Single-residue edits to a nanobody directed at an InsJ-like helix-turn-helix domain

The surface covered by the binder is formed by helices and a short connecting loop, and it mixes leucines and alanines with charged side chains. It belongs to the insertion element IS150 protein InsJ-like helix-turn-helix domain-containing protein of Acetobacter. The binder is a 120-residue nanobody (VHH). No design here has been made or assayed, and all structures and outcomes are computed.

Target sequence: MGSPLSLRDDHDSSELRRLARRSRNVGQSRRLLALAAIYDGASRGEAALLAGTDRQSIRDWVVRFNAAGPDGLVDRHGGDRKPA

Starting nanobody: EVQLVESGGGLVQPGGSLTLSCAASGSISSFNAVAWYRQAPGKKRELVAEILRDGGTDYMDSVKGRFTISRDNAKNSVYLQMNSLRAEDTAVYYCAALRILGAYTYSRHWGQGTLVTVSS

Predicted complex (target, then binder):
């Protein structure tokens, strides 16, 4: 819970859930549903549990979403890839 | 149906301590997360502390080092130990529990709240 980033004001939980159902990108759907829970009052720890991830990932998703909305949550080559 | 009942609130002097309890009517271990929230008059409800099923805990910055959340599964209870209380900690404290029901589906259950007043 440190200094949490607030989600942007121009979206809500219902909208994110609708977008998640329509998305063909599994990663985007997962991330949208995690953020929808935060709009509903979930903590970052609770959102991480729901999404099967950790608090650092949730923080990163909030940053991406605040910057680019739903489109910022689309997978890019499986997220953070290790150096090949 | 699960009921959460908070207790332990009251009037306390600045610098004092209180222990809040949240008792569940069912098994507390069935919840994926349990948390304490608080709401002061005229302010939004804020998350104070949480404990996850695996035992992981987290706290809001202003209470770190002063408050401790813990769980006793045998007593079906979660506790919030509040030390070094300040006037700004005055609020109604609520227990809330989250249960994951399936893929992308969850429920949250709230208690009635217990009043904590920190005053001379």

Residues are numbered sequentially along each chain, without an antibody numbering scheme. Every edit is made to the binder, on the best design so far. The starting design has no reliably modelled position on the target.

1. The binder carrying R108K is predicted to roughly match the starting design in binding the target. The edit exchanges one positive side chain for another in CDR3. Neither version can be placed reliably, so there are no contacts to compare, and the starting design is retained.

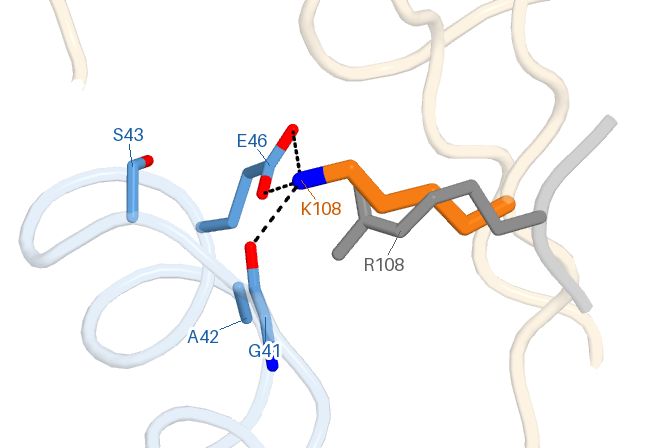
R108K is shown with the old side chain in gray, the new one in orange, and target G41, A42, S43 and E46 in blue. The close-ups each come from a single predicted structure, whose polar contacts are dashed; the text goes by what most predictions agree on, which may be fewer bonds.

2. Versus the starting design, the D58I variant is predicted to be the weaker binder. A carboxylate in CDR2 gives way to a branched hydrocarbon. The binding mode is uncertain both before and after, so contacts cannot explain the decline, and D58 stays.

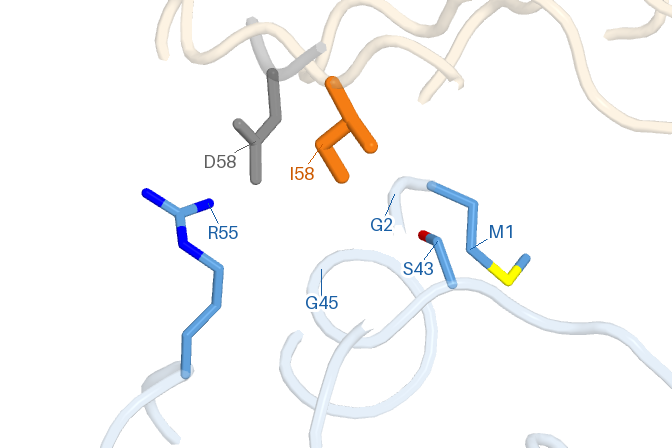
D58I is shown with target M1, G2, S43, G45 and R55.

3. L52F, within CDR2, is computed to favor binding to the target. The nanobody now takes a well-defined position, with F52 lying against target G45, L49 and R55. A flat ring may cover the helix surface left open by glycine better than leucine does. The edit is carried forward.

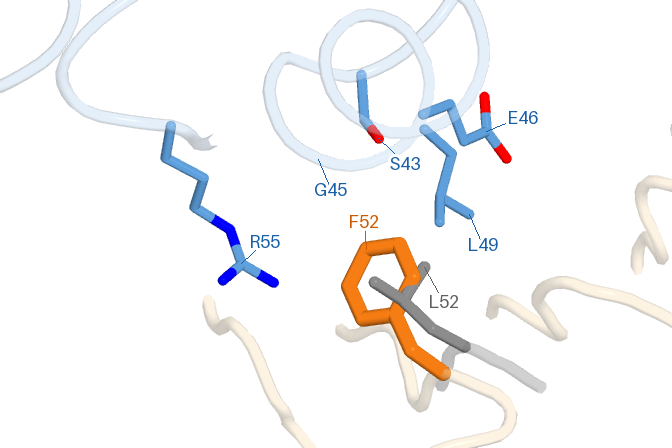
L52F is shown with target S43, G45, E46, L49 and R55.

4. With L98K, predicted binding goes down sharply. L98 in CDR3 rests against target E46, whereas the lysine variant has no dependable placement. A positive charge might seem a good partner for glutamate, but the result suggests that nonpolar packing matters more at this spot. L98 is retained.

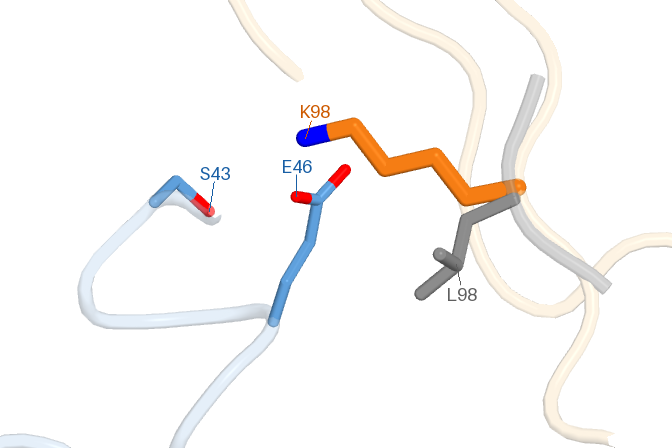
L98K is shown with target S43 and E46, with the variant laid onto the earlier design's pose.

5. As a result of F52E, computed affinity decreases greatly. The CDR2 ring that meets target G45, L49 and R55 is removed, and the complex is no longer well defined. Glutamate offers little flat surface and may also be repelled by nearby target E46. The edit is discarded.

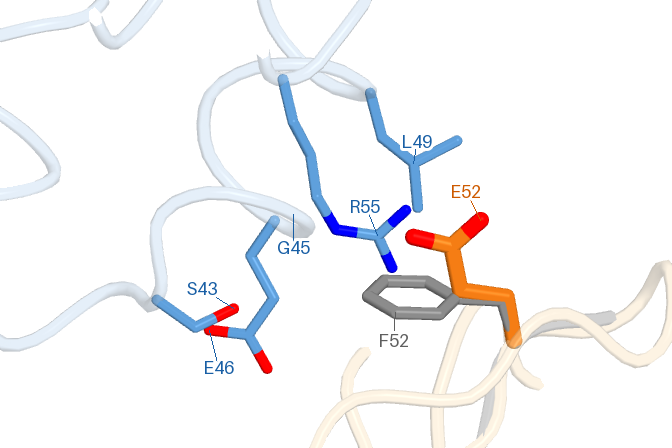
F52E is shown with target S43, G45, E46, L49 and R55, with the variant laid onto the earlier design's pose.

6. The expected effect of L98N is that binding gets much weaker. Leucine's contact with target E46 gives way to an uncertain binding mode. Asparagine is close to leucine in size but polar, which again points to a need for nonpolar surface at this CDR3 position. L98 stays.

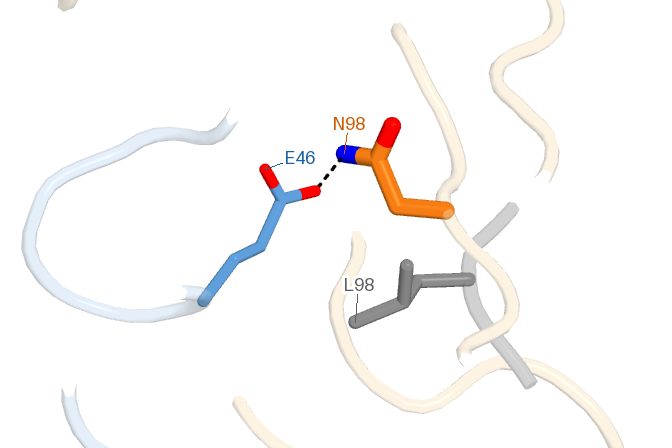
L98N is shown with target E46.

7. The binder carrying R108N is predicted to fall far short of the best design so far. With F52 present, R108 in CDR3 forms a salt bridge with target E46, while the asparagine variant cannot be placed with confidence. A short, neutral amide presumably lacks both the reach and the charge for that pairing. The edit is dropped.

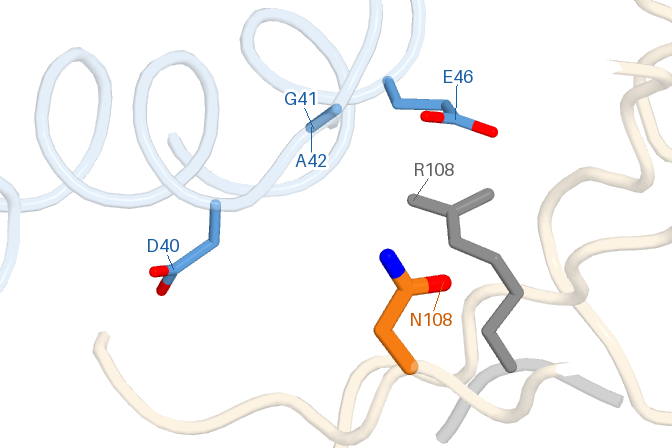
R108N is shown with target D40, G41, A42 and E46.

8. Versus the best design so far, the Y104F variant is modelled as the stronger binder. Y104 in CDR3 touches target R30, L33 and L50, and phenylalanine keeps these partners while adding A34 and A51. Without the hydroxyl, the ring can apparently settle further into this largely nonpolar patch between helices. Y104F is kept alongside L52F.

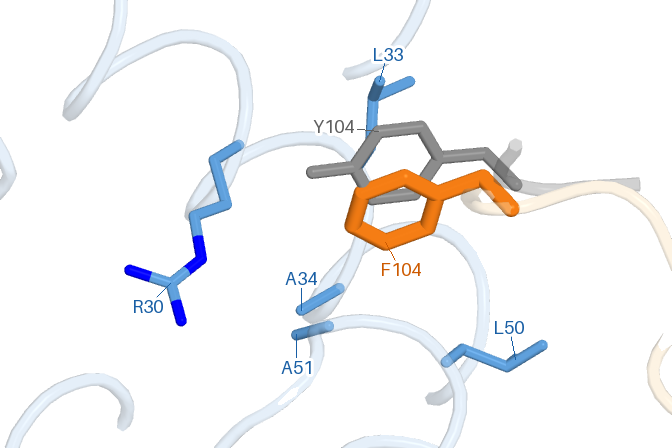
Y104F is shown with target R30, L33, A34, L50 and A51.

9. R108K, made in CDR3 of the L52F/Y104F design, is predicted to favor binding. Lysine preserves arginine's salt bridge with target E46 and adds a hydrogen bond to the backbone of target G41. Binder A33 in CDR1 also comes to rest on E46. The compact ammonium group may fit beside the target loop more easily. The same edit is neutral in trial 1, perhaps because it helps only once the nanobody has a settled position. It is now carried forward.

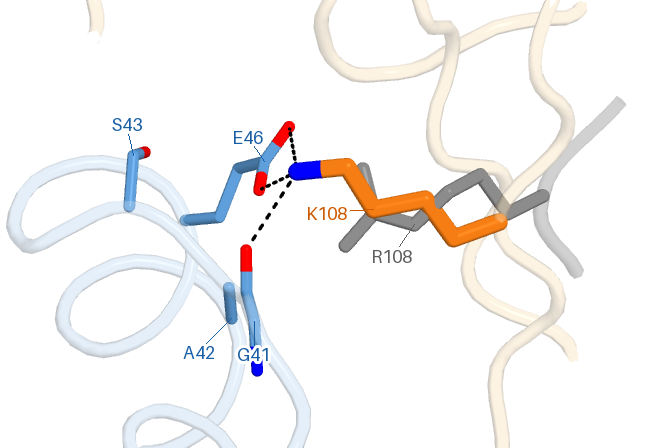
R108K is shown with target G41, A42, S43 and E46.

10. With F104Y, modelled binding goes down. The restored tyrosine still meets target R30 and L33 but loses A34, L50 and A51. A new hydrogen bond from binder Y106 to target D40 does not appear to compensate. As in trial 8, the hydroxyl seems to hinder packing in this patch, and F104 stays.

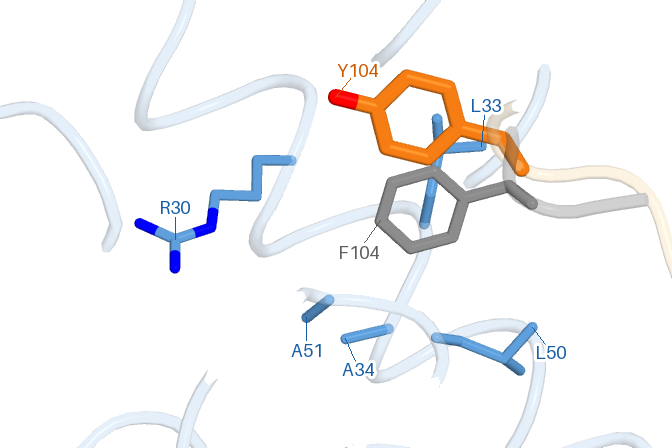
F104Y is shown with target R30, L33, A34, L50 and A51.

11. As a result of F104I, predicted affinity decreases steeply. Phenylalanine spans target R30, L33, A34, L50 and A51, but with isoleucine no reliable arrangement of the complex emerges. Nonpolar character alone seems insufficient, and the patch probably needs the length and breadth of a ring. The edit is not kept.

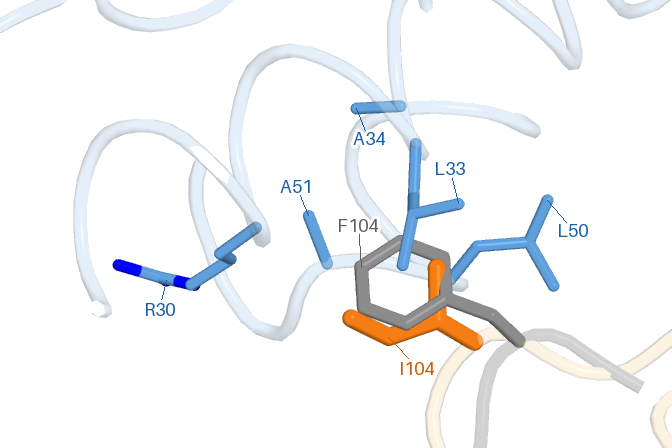
F104I is shown with target R30, L33, A34, L50 and A51.

12. The expected effect of I100Y is that binding gets far weaker. I100 in CDR3 lies across target L49 and L50, whereas tyrosine contacts only L49, and binder A33 loses its contact with target E46. The larger side chain may fit poorly against the leucines and shift the nanobody. I100 is retained.

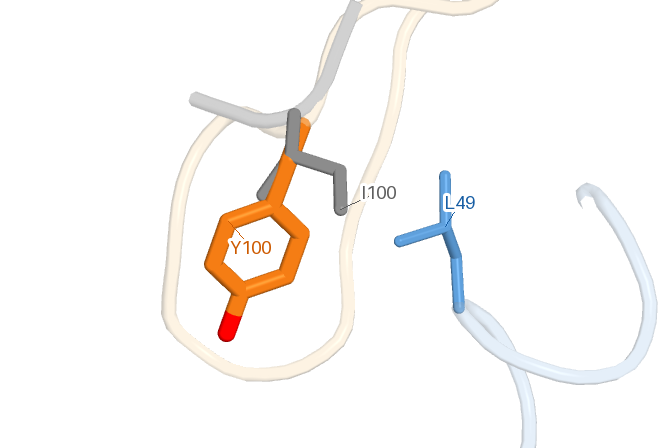
I100Y is shown with target L49, with the old binder laid onto the new pose.

13. The binder carrying K108Y is computed to underperform the best design so far. Tyrosine lies against target A42 and E46 and hydrogen-bonds to E46, but it gives up lysine's salt bridge and the bond to the G41 backbone. Binder F104 also leaves target A34, L50 and A51 and picks up S29. Both the lost charge and this altered packing may contribute. K108 stays.

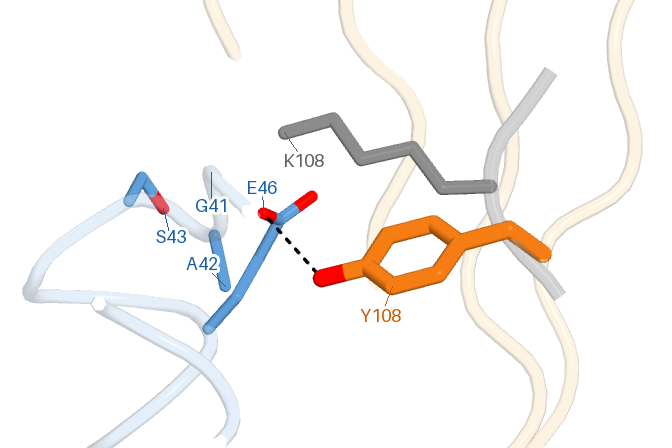
K108Y is shown with target G41, A42, S43 and E46.

14. Versus the best design so far, the T105G variant is predicted to bind more weakly. Neither residue makes a lasting contact with the target, so the interface offers no direct explanation. Glycine may loosen CDR3 between binder F104 and Y106, both of which do touch the target. T105 is retained.

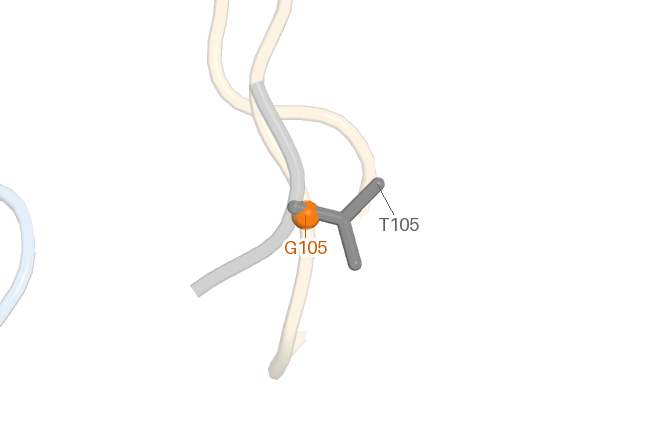
T105G is shown with no target residue close enough to be drawn.

15. L98D, within CDR3, is predicted to strongly disfavor binding. The leucine resting on target E46 is replaced by an acid, and the nanobody's placement becomes uncertain. Repulsion from E46 may add to the loss of packing, although positive and neutral replacements fare badly too. The edit is discarded.

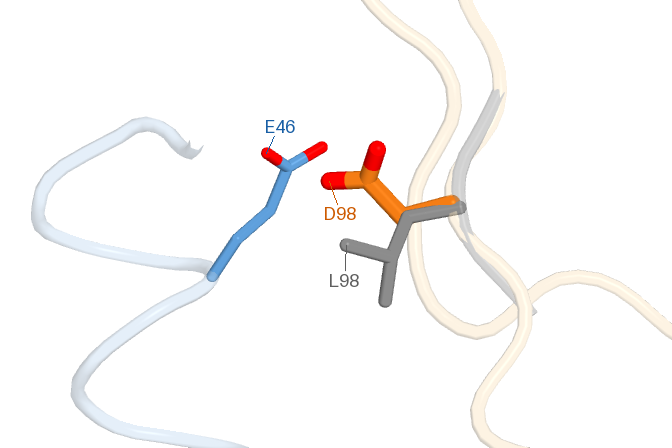
L98D is shown with target E46, with the variant laid onto the earlier design's pose.

16. With L98I, computed binding goes down by a wide margin. Isoleucine still touches target E46, but binder A33 no longer does, and binder D61 gains a contact with target G2. Branching nearer the backbone may tilt the nanobody. Taken with the lysine, asparagine and aspartate variants, this suggests that the site depends on leucine's particular shape as well as its nonpolar character. L98 stays.

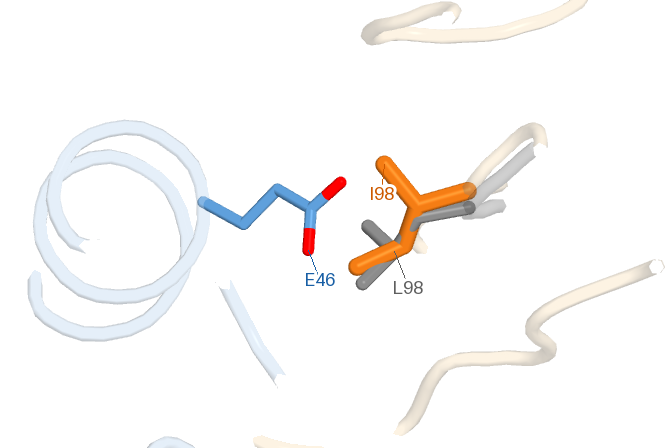
L98I is shown with target E46.

17. As a result of Y106F, predicted affinity increases greatly. Y106 in CDR3 hydrogen-bonds to target R17 and sits against A37 and L50. Phenylalanine gives up that bond, keeps the packing and extends it to target D40 and A42, while R17 now bonds to the backbone of binder F104. Removing the hydroxyl plausibly lets the ring seat more closely without leaving R17 unpaired. The edit is carried forward.

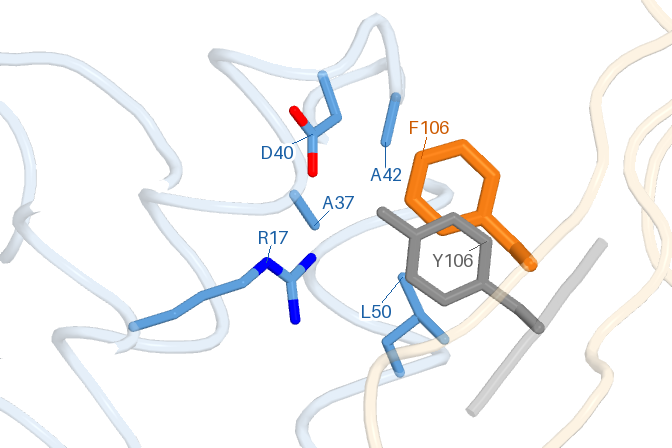
Y106F is shown with target R17, A37, D40, A42 and L50.

18. The expected effect of F104Q is that binding gets much weaker. The backbone hydrogen bond to target R17 survives, but glutamine lies only against target L33, losing R30, A34, L50 and A51. The value of this CDR3 position therefore seems to come mainly from the ring, which a flexible polar chain cannot replace. F104 is retained.

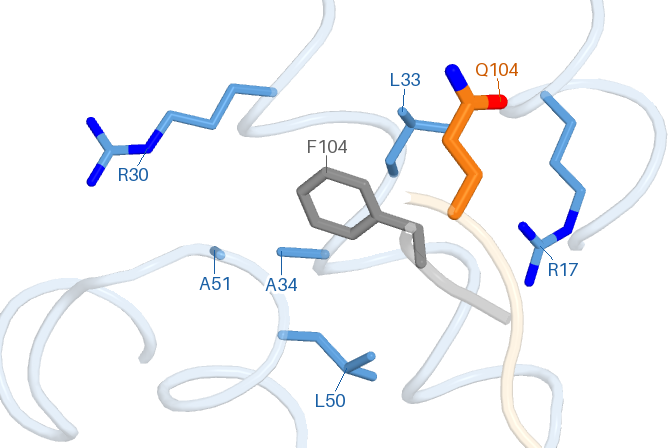
F104Q is shown with target R17, R30, L33, A34, L50 and A51.

19. The binder carrying N32D is predicted to bind about as well as the best design so far. This CDR1 residue only grazes target L49, whether as asparagine or as aspartate. It probably lies far enough toward the rim for the added charge to matter little. The edit is not adopted.

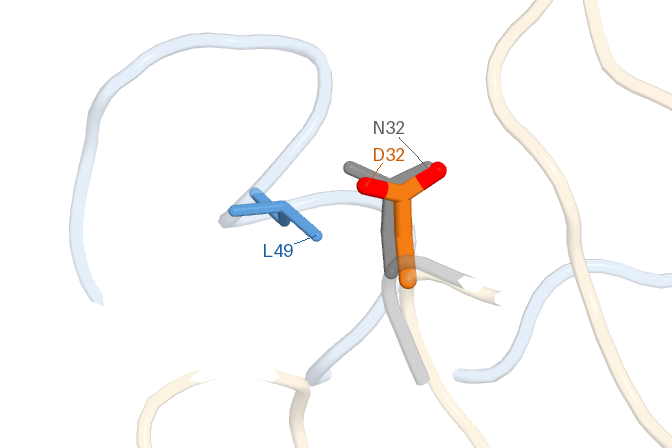
N32D is shown with target L49.

The best design overall is L52F/Y104F/Y106F/R108K, reached in trial 17. It is predicted to bind far better than the starting nanobody, and its interface is modelled with confidence.

Final nanobody: EVQLVESGGGLVQPGGSLTLSCAASGSISSFNAVAWYRQAPGKKRELVAEIFRDGGTDYMDSVKGRFTISRDNAKNSVYLQMNSLRAEDTAVYYCAALRILGAFTFSKHWGQGTLVTVSS

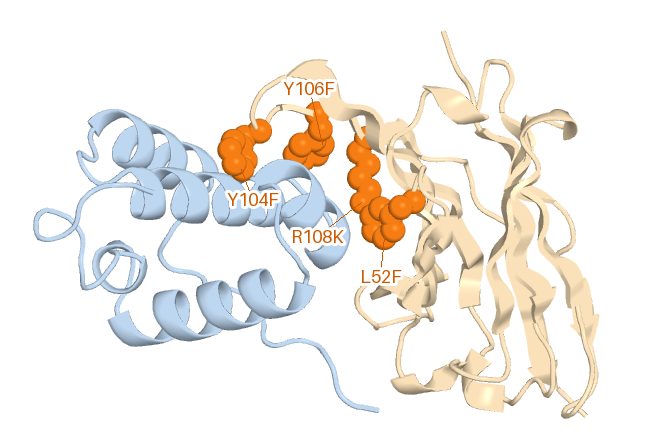
The whole final complex is shown with the target in pale blue, the binder in pale orange, and the side chains that differ from the start as orange spheres.

On the nonpolar face of this target, the predictions favor rings without hydroxyls. Binder F104 covers target R30, L33, A34, L50 and A51 while its backbone bonds to R17, and binder F106 covers target A37, D40, A42 and L50. Binder I100 completes this group against target L49 and L50.

Around target E46, they favor close packing combined with a long, positive side chain. In the final model, binder A33, F52 and L98 all lie against E46, with the F52 ring also covering target G45. Binder K108 pairs with the E46 charge and bonds to the target loop at G41. Binder D58 forms a salt bridge with target R55, which may explain the preference for aspartate over isoleucine there. Binder E50 hydrogen-bonds to target S43 but sits close to the like charge of E46, and no trial tests it.

The predictions argue against tyrosine at binder positions 100, 104, 106 and 108, isoleucine or glutamine at 104, an acid at 52, loss of the positive charge at 108, and glycine at 105. Position 98 is best left as leucine, since every replacement tried, even its isomer isoleucine, brings a large loss in predicted binding.